Tuning a minibinder against a phosphocarrier protein

The target is a phosphocarrier protein from Alphaproteobacteria: MTDRCVTLCNERGLHARASAKFVRLAGEFDAEVTVDKAGQSVVGTSIMGLMLLAAACGEAIRIRAEGPEAEAAVAALADLVGRGFDE

The starting design is a 75-residue minibinder: GDEKVEKLKKAILYIMEEFIKFVKEEDGDDDELVEIAEEFYDELKKYLDKDPKNLGKLYKAFIKFLGDIEKDILD

Folding the sequences together gives this model.
Amino acid sequence: MTDRCVTLCNERGLHARASAKFVRLAGEFDAEVTVDKAGQSVVGTSIMGLMLLAAACGEAIRIRAEGPEAEAAVAALADLVGRGFDE
Amino acid sequence: GDEKVEKLKKAILYIMEEFIKFVKEEDGDDDELVEIAEEFYDELKKYLDKDPKNLGKLYKAFIKFLGDIEKDILD
Repeated sequence: MTDRCVTLCNERGLHARASAKFVRLAGEFDAEVTVDKAGQSVVGTSIMGLMLLAAACGEAIRIRAEGPEAEAAVAALADLVGRGFDE
Repeated sequence: GDEKVEKLKKAILYIMEEFIKFVKEEDGDDDELVEIAEEFYDELKKYLDKDPKNLGKLYKAFIKFLGDIEKDILD
């Protein structure tokens, strides 16, 4: 299992469009992605689940992955979050 | 009872269907917002089928989604 903690830096945080970008990127990897915040966990391929985490700008999430491409998935997703979902 | 839950489920799904029509009319059938709205609608249907009594969580998700889309249209 590979994981990384990242802090959201886009003004709107994990809103619908950002969550959709996360889900699409996560789906490109042969890995099962999970996102944790404040003791809650959601599947990284669920747009509804990600939005319900209500992660805001300045808040941290933990991205976890398991599978053949887990390290690549975590790195790519952390980079996406670090770029503020290109917003 | 079960009748009230089923009515509310139908109402939520109806509102979501009409909202998708609205997004298509404003942004076109192949727009990114339409795709996002349709994916959210599919997830909403799954959650309503699995846990019909947890309407508070589903209501929160529905309201948050509408608010997010409103900002995307108005901004």

The binder's second and third helices cover a nonpolar target patch formed by Ala16, Ala20, Ile47, Met48, Met51 and Leu52. Around it lie the target's Arg12, His15, Arg17, Arg24 and Ser46. All structures and effects on binding here are computed, not measured. Each trial mutates the baseline, meaning the best binder design so far.

What is the expected binding outcome of Glu43His, Leu44Val and Lys71Phe? Probably much weaker binding. In the baseline, Glu43 hydrogen-bonds to target Ser46 and the backbone of Ile47 and Met48, while Leu44 touches target Met48 and Lys71 touches target Arg12. The variant cannot be placed reliably on the target, and no single mutation can be blamed.

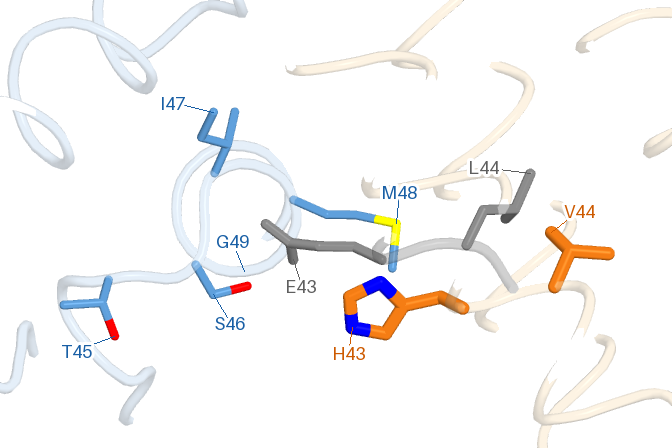
Glu43His and Leu44Val near target Ser46, Ile47 and Met48, with old side chains gray, new ones orange and target residues blue. Each close-up shows one of several predicted models, with close polar atoms joined by dashes; only those that persist from model to model count as bonds in the text.

Is the Ile36Tyr, Phe65Leu and Asp72Trp variant a poorer binder than the baseline? Yes, it is predicted to be far poorer. Originally, Ile36 rests on target Arg17 and Ala20, Phe65 covers target Ala16 and Met51, and Asp72 forms salt bridges with target Arg12 and Arg17. No dependable complex emerges, perhaps because of the added bulk and lost charge.

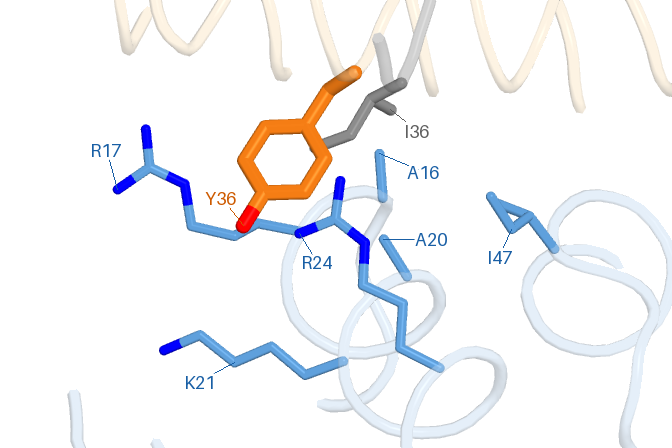
Ile36Tyr near target Arg17 and Ala20.

Does combining Glu35Asp, Ile36Val and Phe40Val favor binding or disfavor it? The prediction disfavors it. Position 35 loses its salt bridge to target Arg24, Val36 keeps target Ala20 but releases Arg17, and Val40 trades target Met51 for Ile47. Binder Tyr47 also leaves target Met48. The smaller side chains seem to lack reach.

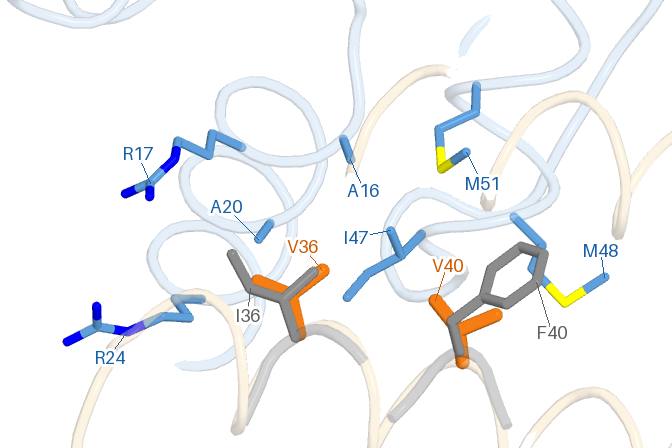
Ile36Val and Phe40Val near target Ala20, Ile47, Met48 and Met51.

What does Glu43Val alone do to affinity? It sharply reduces predicted affinity, leaving no trustworthy bound arrangement. Valine's side chain cannot replace glutamate's hydrogen bonds to target Ser46 and the backbone of Ile47 and Met48. A target helix begins here, and its exposed backbone NH groups probably call for an acceptor such as a carboxylate.

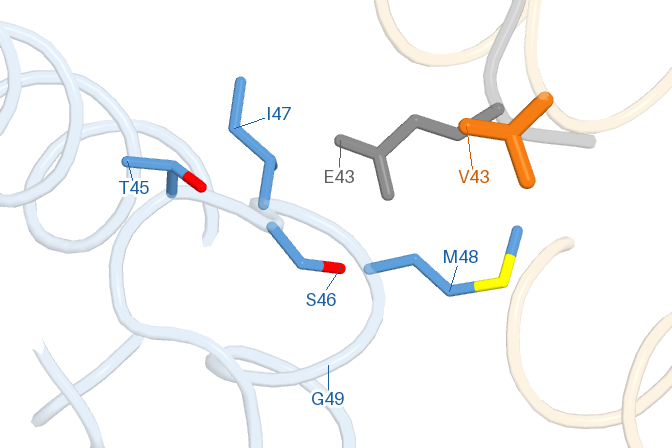
Glu43Val near target Ser46, Ile47 and Met48.

Does binding get worse or better with Glu32Asn, Glu35Asp and Ile36Glu? Much worse, the calculation suggests, with no convincing placement of the binder. Asparagine lacks the charge behind Glu32's salt bridges to target Arg17 and Arg24, Asp35 has less reach toward that same Arg24, and Glu36 puts charge where isoleucine met target Ala20. Any of these could contribute.

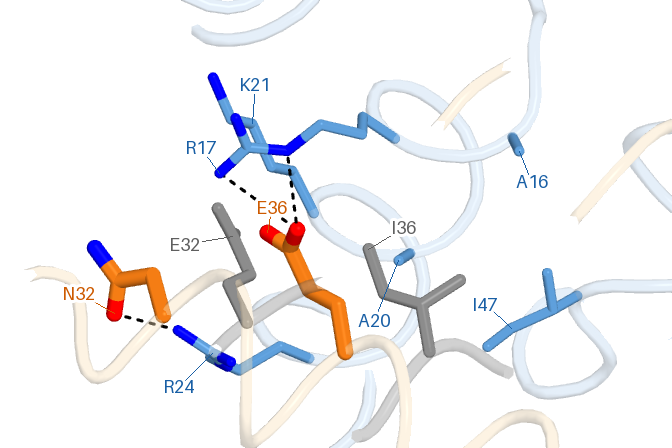
Ile36Glu and Glu32Asn near target Arg17, Ala20 and Arg24.

How does Phe40Leu stack up against the baseline? It falls behind in predicted binding. Leucine retains target Met48 and Met51 and adds Ile47, although binder Phe65 loses target Ala16. The contacts alone do not explain the decline, but an aromatic ring may fill the space beside the methionines better.

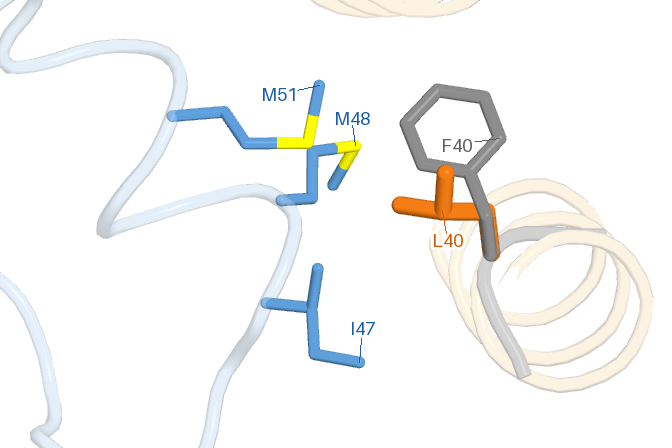
Phe40Leu near target Ile47, Met48 and Met51.

What binding outcome should we expect from Ala61Thr? Greatly improved binding is predicted, and this variant becomes the baseline. On the third helix, alanine touches target Met48 and Leu52, whereas threonine touches Met51 and Leu52. Binder Tyr47 and Leu58 now also meet target Leu52, and binder Lys57 hydrogen-bonds to its backbone, though Phe40 lets go of target Met51. The slightly larger side chain seems to settle its neighbors around Leu52.

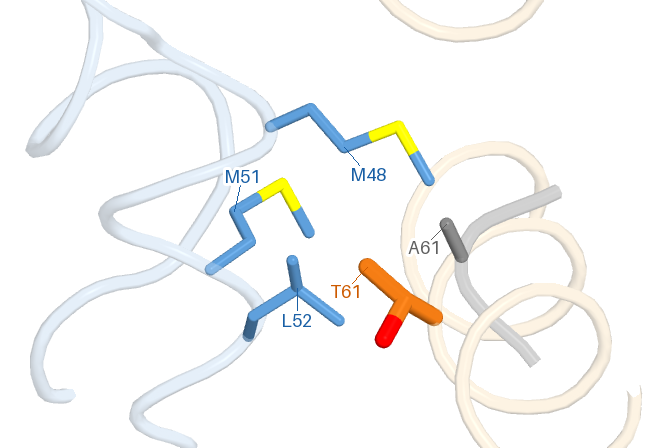
Ala61Thr near target Met48, Met51 and Leu52.

Do Glu39Leu, Leu58His and Thr61Val make a poorer binder? Yes, by prediction. Leu39 keeps target Ile47 but forfeits the salt bridge that Glu39 makes to target Arg24 in this baseline. Leu58 lies against target Met48 and Leu52, whereas histidine only grazes Met48. Val61 exchanges target Met51 for Met48, and binder Lys57 loses its backbone hydrogen bond. A looser fit around target Leu52 may be part of the cost.

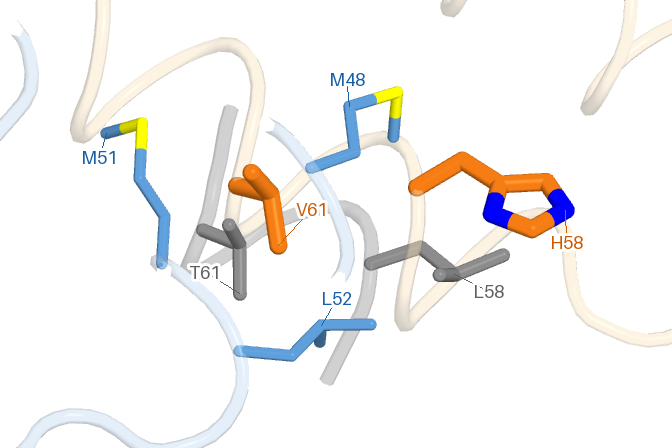
Thr61Val and Leu58His near target Met48, Met51 and Leu52.

Does Glu39Gly help binding or hinder it? It hinders modelled binding. Glycine keeps neither the salt bridge to target Arg24 nor the contact with Ile47. Binder Glu35 also parts from that arginine, and Lys57 loses its hydrogen bond to target Leu52. Glycine's flexibility may weaken the second helix too.

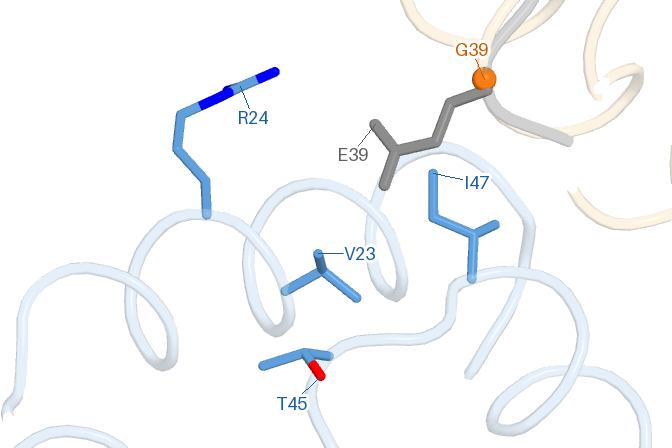
Glu39Gly near target Arg24 and Ile47.

What do Phe40Leu, Leu58Val and Asp68Gln do to affinity? They greatly lower computed affinity, and the binder's position becomes uncertain. In the baseline, Phe40 and Leu58 both touch target Met48, while Asp68 pairs with target Arg12, leans on His15 and hydrogen-bonds to the Ala16 backbone. Longer, neutral glutamine probably suits that niche poorly, but this trial does not isolate it.

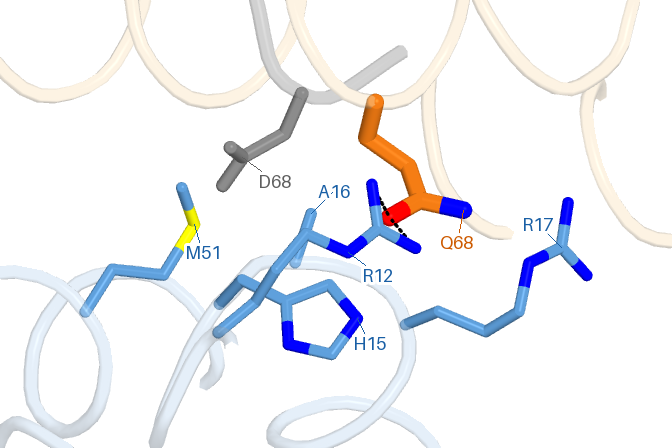
Asp68Gln near target Arg12, His15 and Ala16.

Is binding worse or better with Glu39Gln, Glu43Asp and Ile73Met? Better, according to the prediction, so all three join Ala61Thr in the baseline. Gln39 gives up the salt bridge to target Arg24 but stays on Ile47. Asp43 preserves the hydrogen bonds to target Ser46 and the adjoining backbone, and position 73 has no stable target contact before or after. Binder Phe40 gains target Ile47 and Met51, and Thr61 gains target Met48, while Asp68 loses a backbone hydrogen bond with target Arg12. The shorter acid may draw the surfaces together, but the credit belongs to the set.

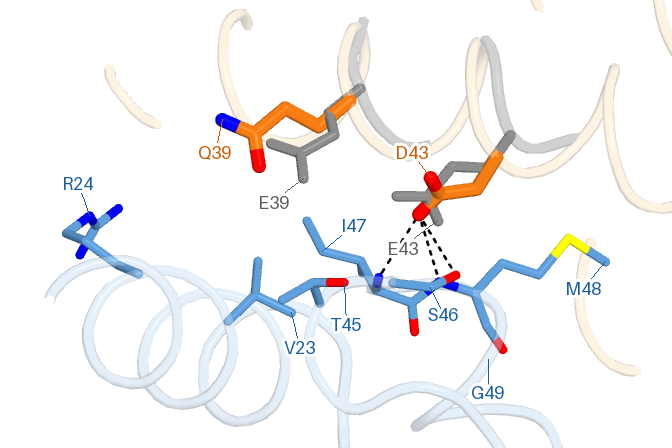
Glu43Asp and Glu39Gln near target Arg24, Ser46, Ile47 and Met48.

How does Lys71Tyr compare with the baseline? It is roughly level in predicted binding and is not kept. Both side chains lie against target Arg12. Tyrosine removes a close approach of positive charges, so that repulsion apparently costs little.

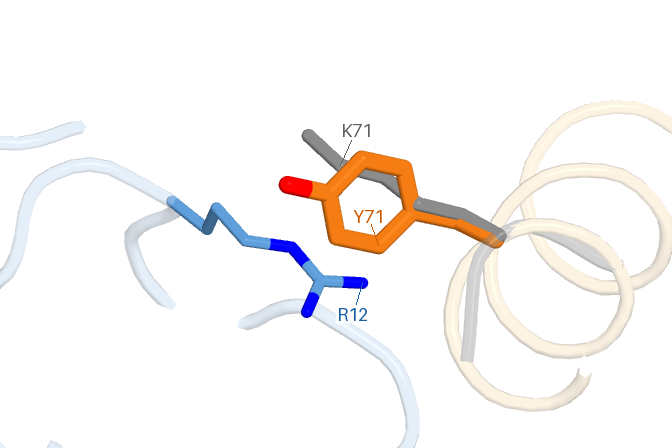
Lys71Tyr near target Arg12.

What is the expected result of Phe40Val, Leu44Phe and Lys64Phe? Probably a large loss of binding. Val40 holds target Ile47 but loses Met48 and Met51. Phe44 still meets target Met48, and Phe64 adds target His15 to Met51. Binder Leu58 and Asp68 lose some packing, although Asp30 gains a salt bridge to target Arg17. Gains at the edge seemingly cannot offset a disturbed center.

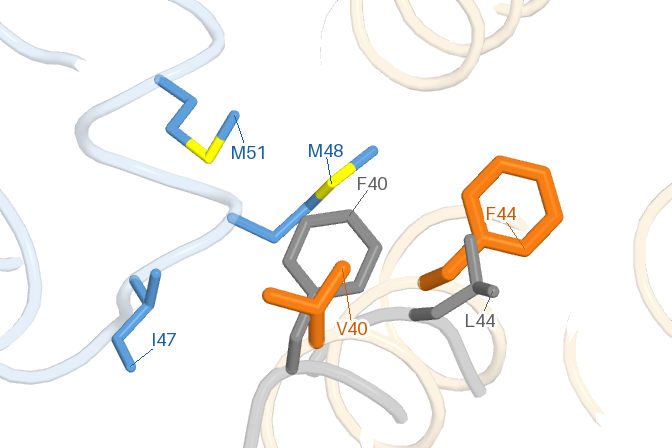
Phe40Val and Leu44Phe near target Ile47, Met48 and Met51.

Is the Asp49Lys variant a poorer binder? No, it is predicted to be about equivalent, and the baseline stands. Neither residue at this second-helix position makes lasting contact with the target, which probably explains why charge reversal is tolerated.

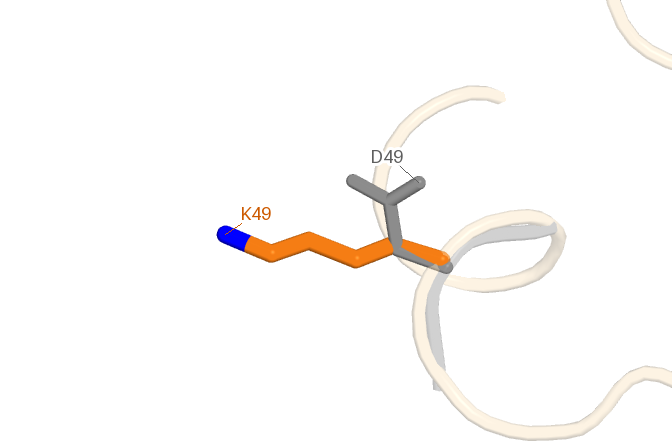
Asp49Lys, with no target residue close enough to draw.

Does Asp2Asn favor binding or disfavor it? Neither, it seems from the modelling, and it is not carried forward. This binder loop position does not engage the target with or without its charge.

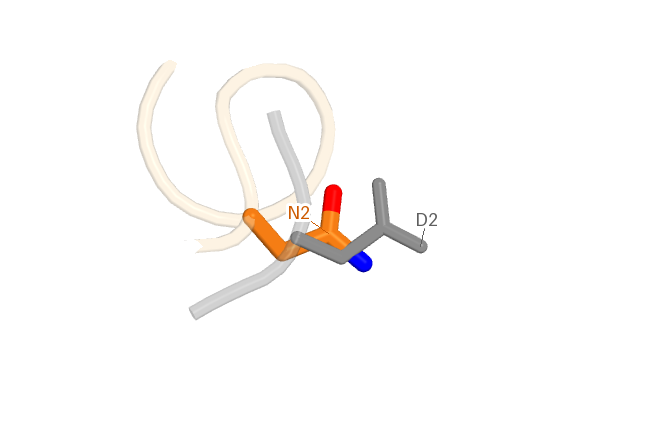
Asp2Asn, with no target residue near enough to show.

What does Leu33Trp do to affinity? It cuts predicted affinity steeply, so the baseline stays. Leucine only brushes target Arg17, whereas tryptophan rests against it. Meanwhile binder Glu32 loses its salt bridge to target Arg24, and Phe40 leaves target Ile47. The large ring may nudge the second helix out of position.

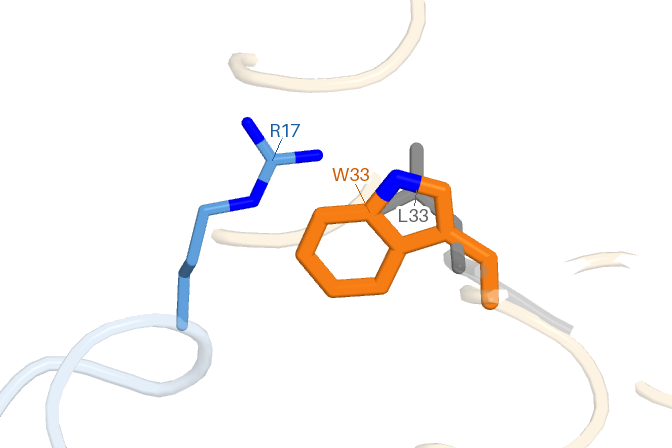
Leu33Trp near target Arg17.

The best design carries Glu39Gln, Glu43Asp, Ala61Thr and Ile73Met, and is predicted to bind far better than the start, with a confidently modelled interface: GDEKVEKLKKAILYIMEEFIKFVKEEDGDDDELVEIAEQFYDDLKKYLDKDPKNLGKLYKTFIKFLGDIEKDMLD

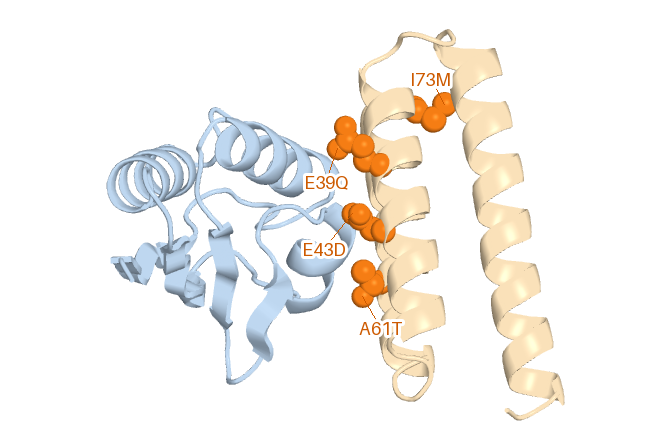
The final complex, with the target pale blue, the binder pale orange and side chains that differ from the start as orange spheres.

What, then, does this target want? The predictions favor close packing over its Ile47, Met48, Met51 and Leu52. On the binder, that means phenylalanine rather than a smaller aliphatic residue at 40 and threonine rather than alanine at 61, supported by Leu44, Tyr47, Lys57, Leu58 and Phe65. They also favor a carboxylate at 43, facing target Ser46 and the helix backbone beside it, and a side chain at 39 that reaches target Ile47, charged or not.

The best design keeps acids at 32, 68 and 72 opposite the target's arginines, and isoleucine at 36, though no trial tests these singly. Binder positions 2, 49 and 71 tolerate the mutations tried. The predictions argue against valine at 43, glycine at 39 and a bulky tryptophan at 33.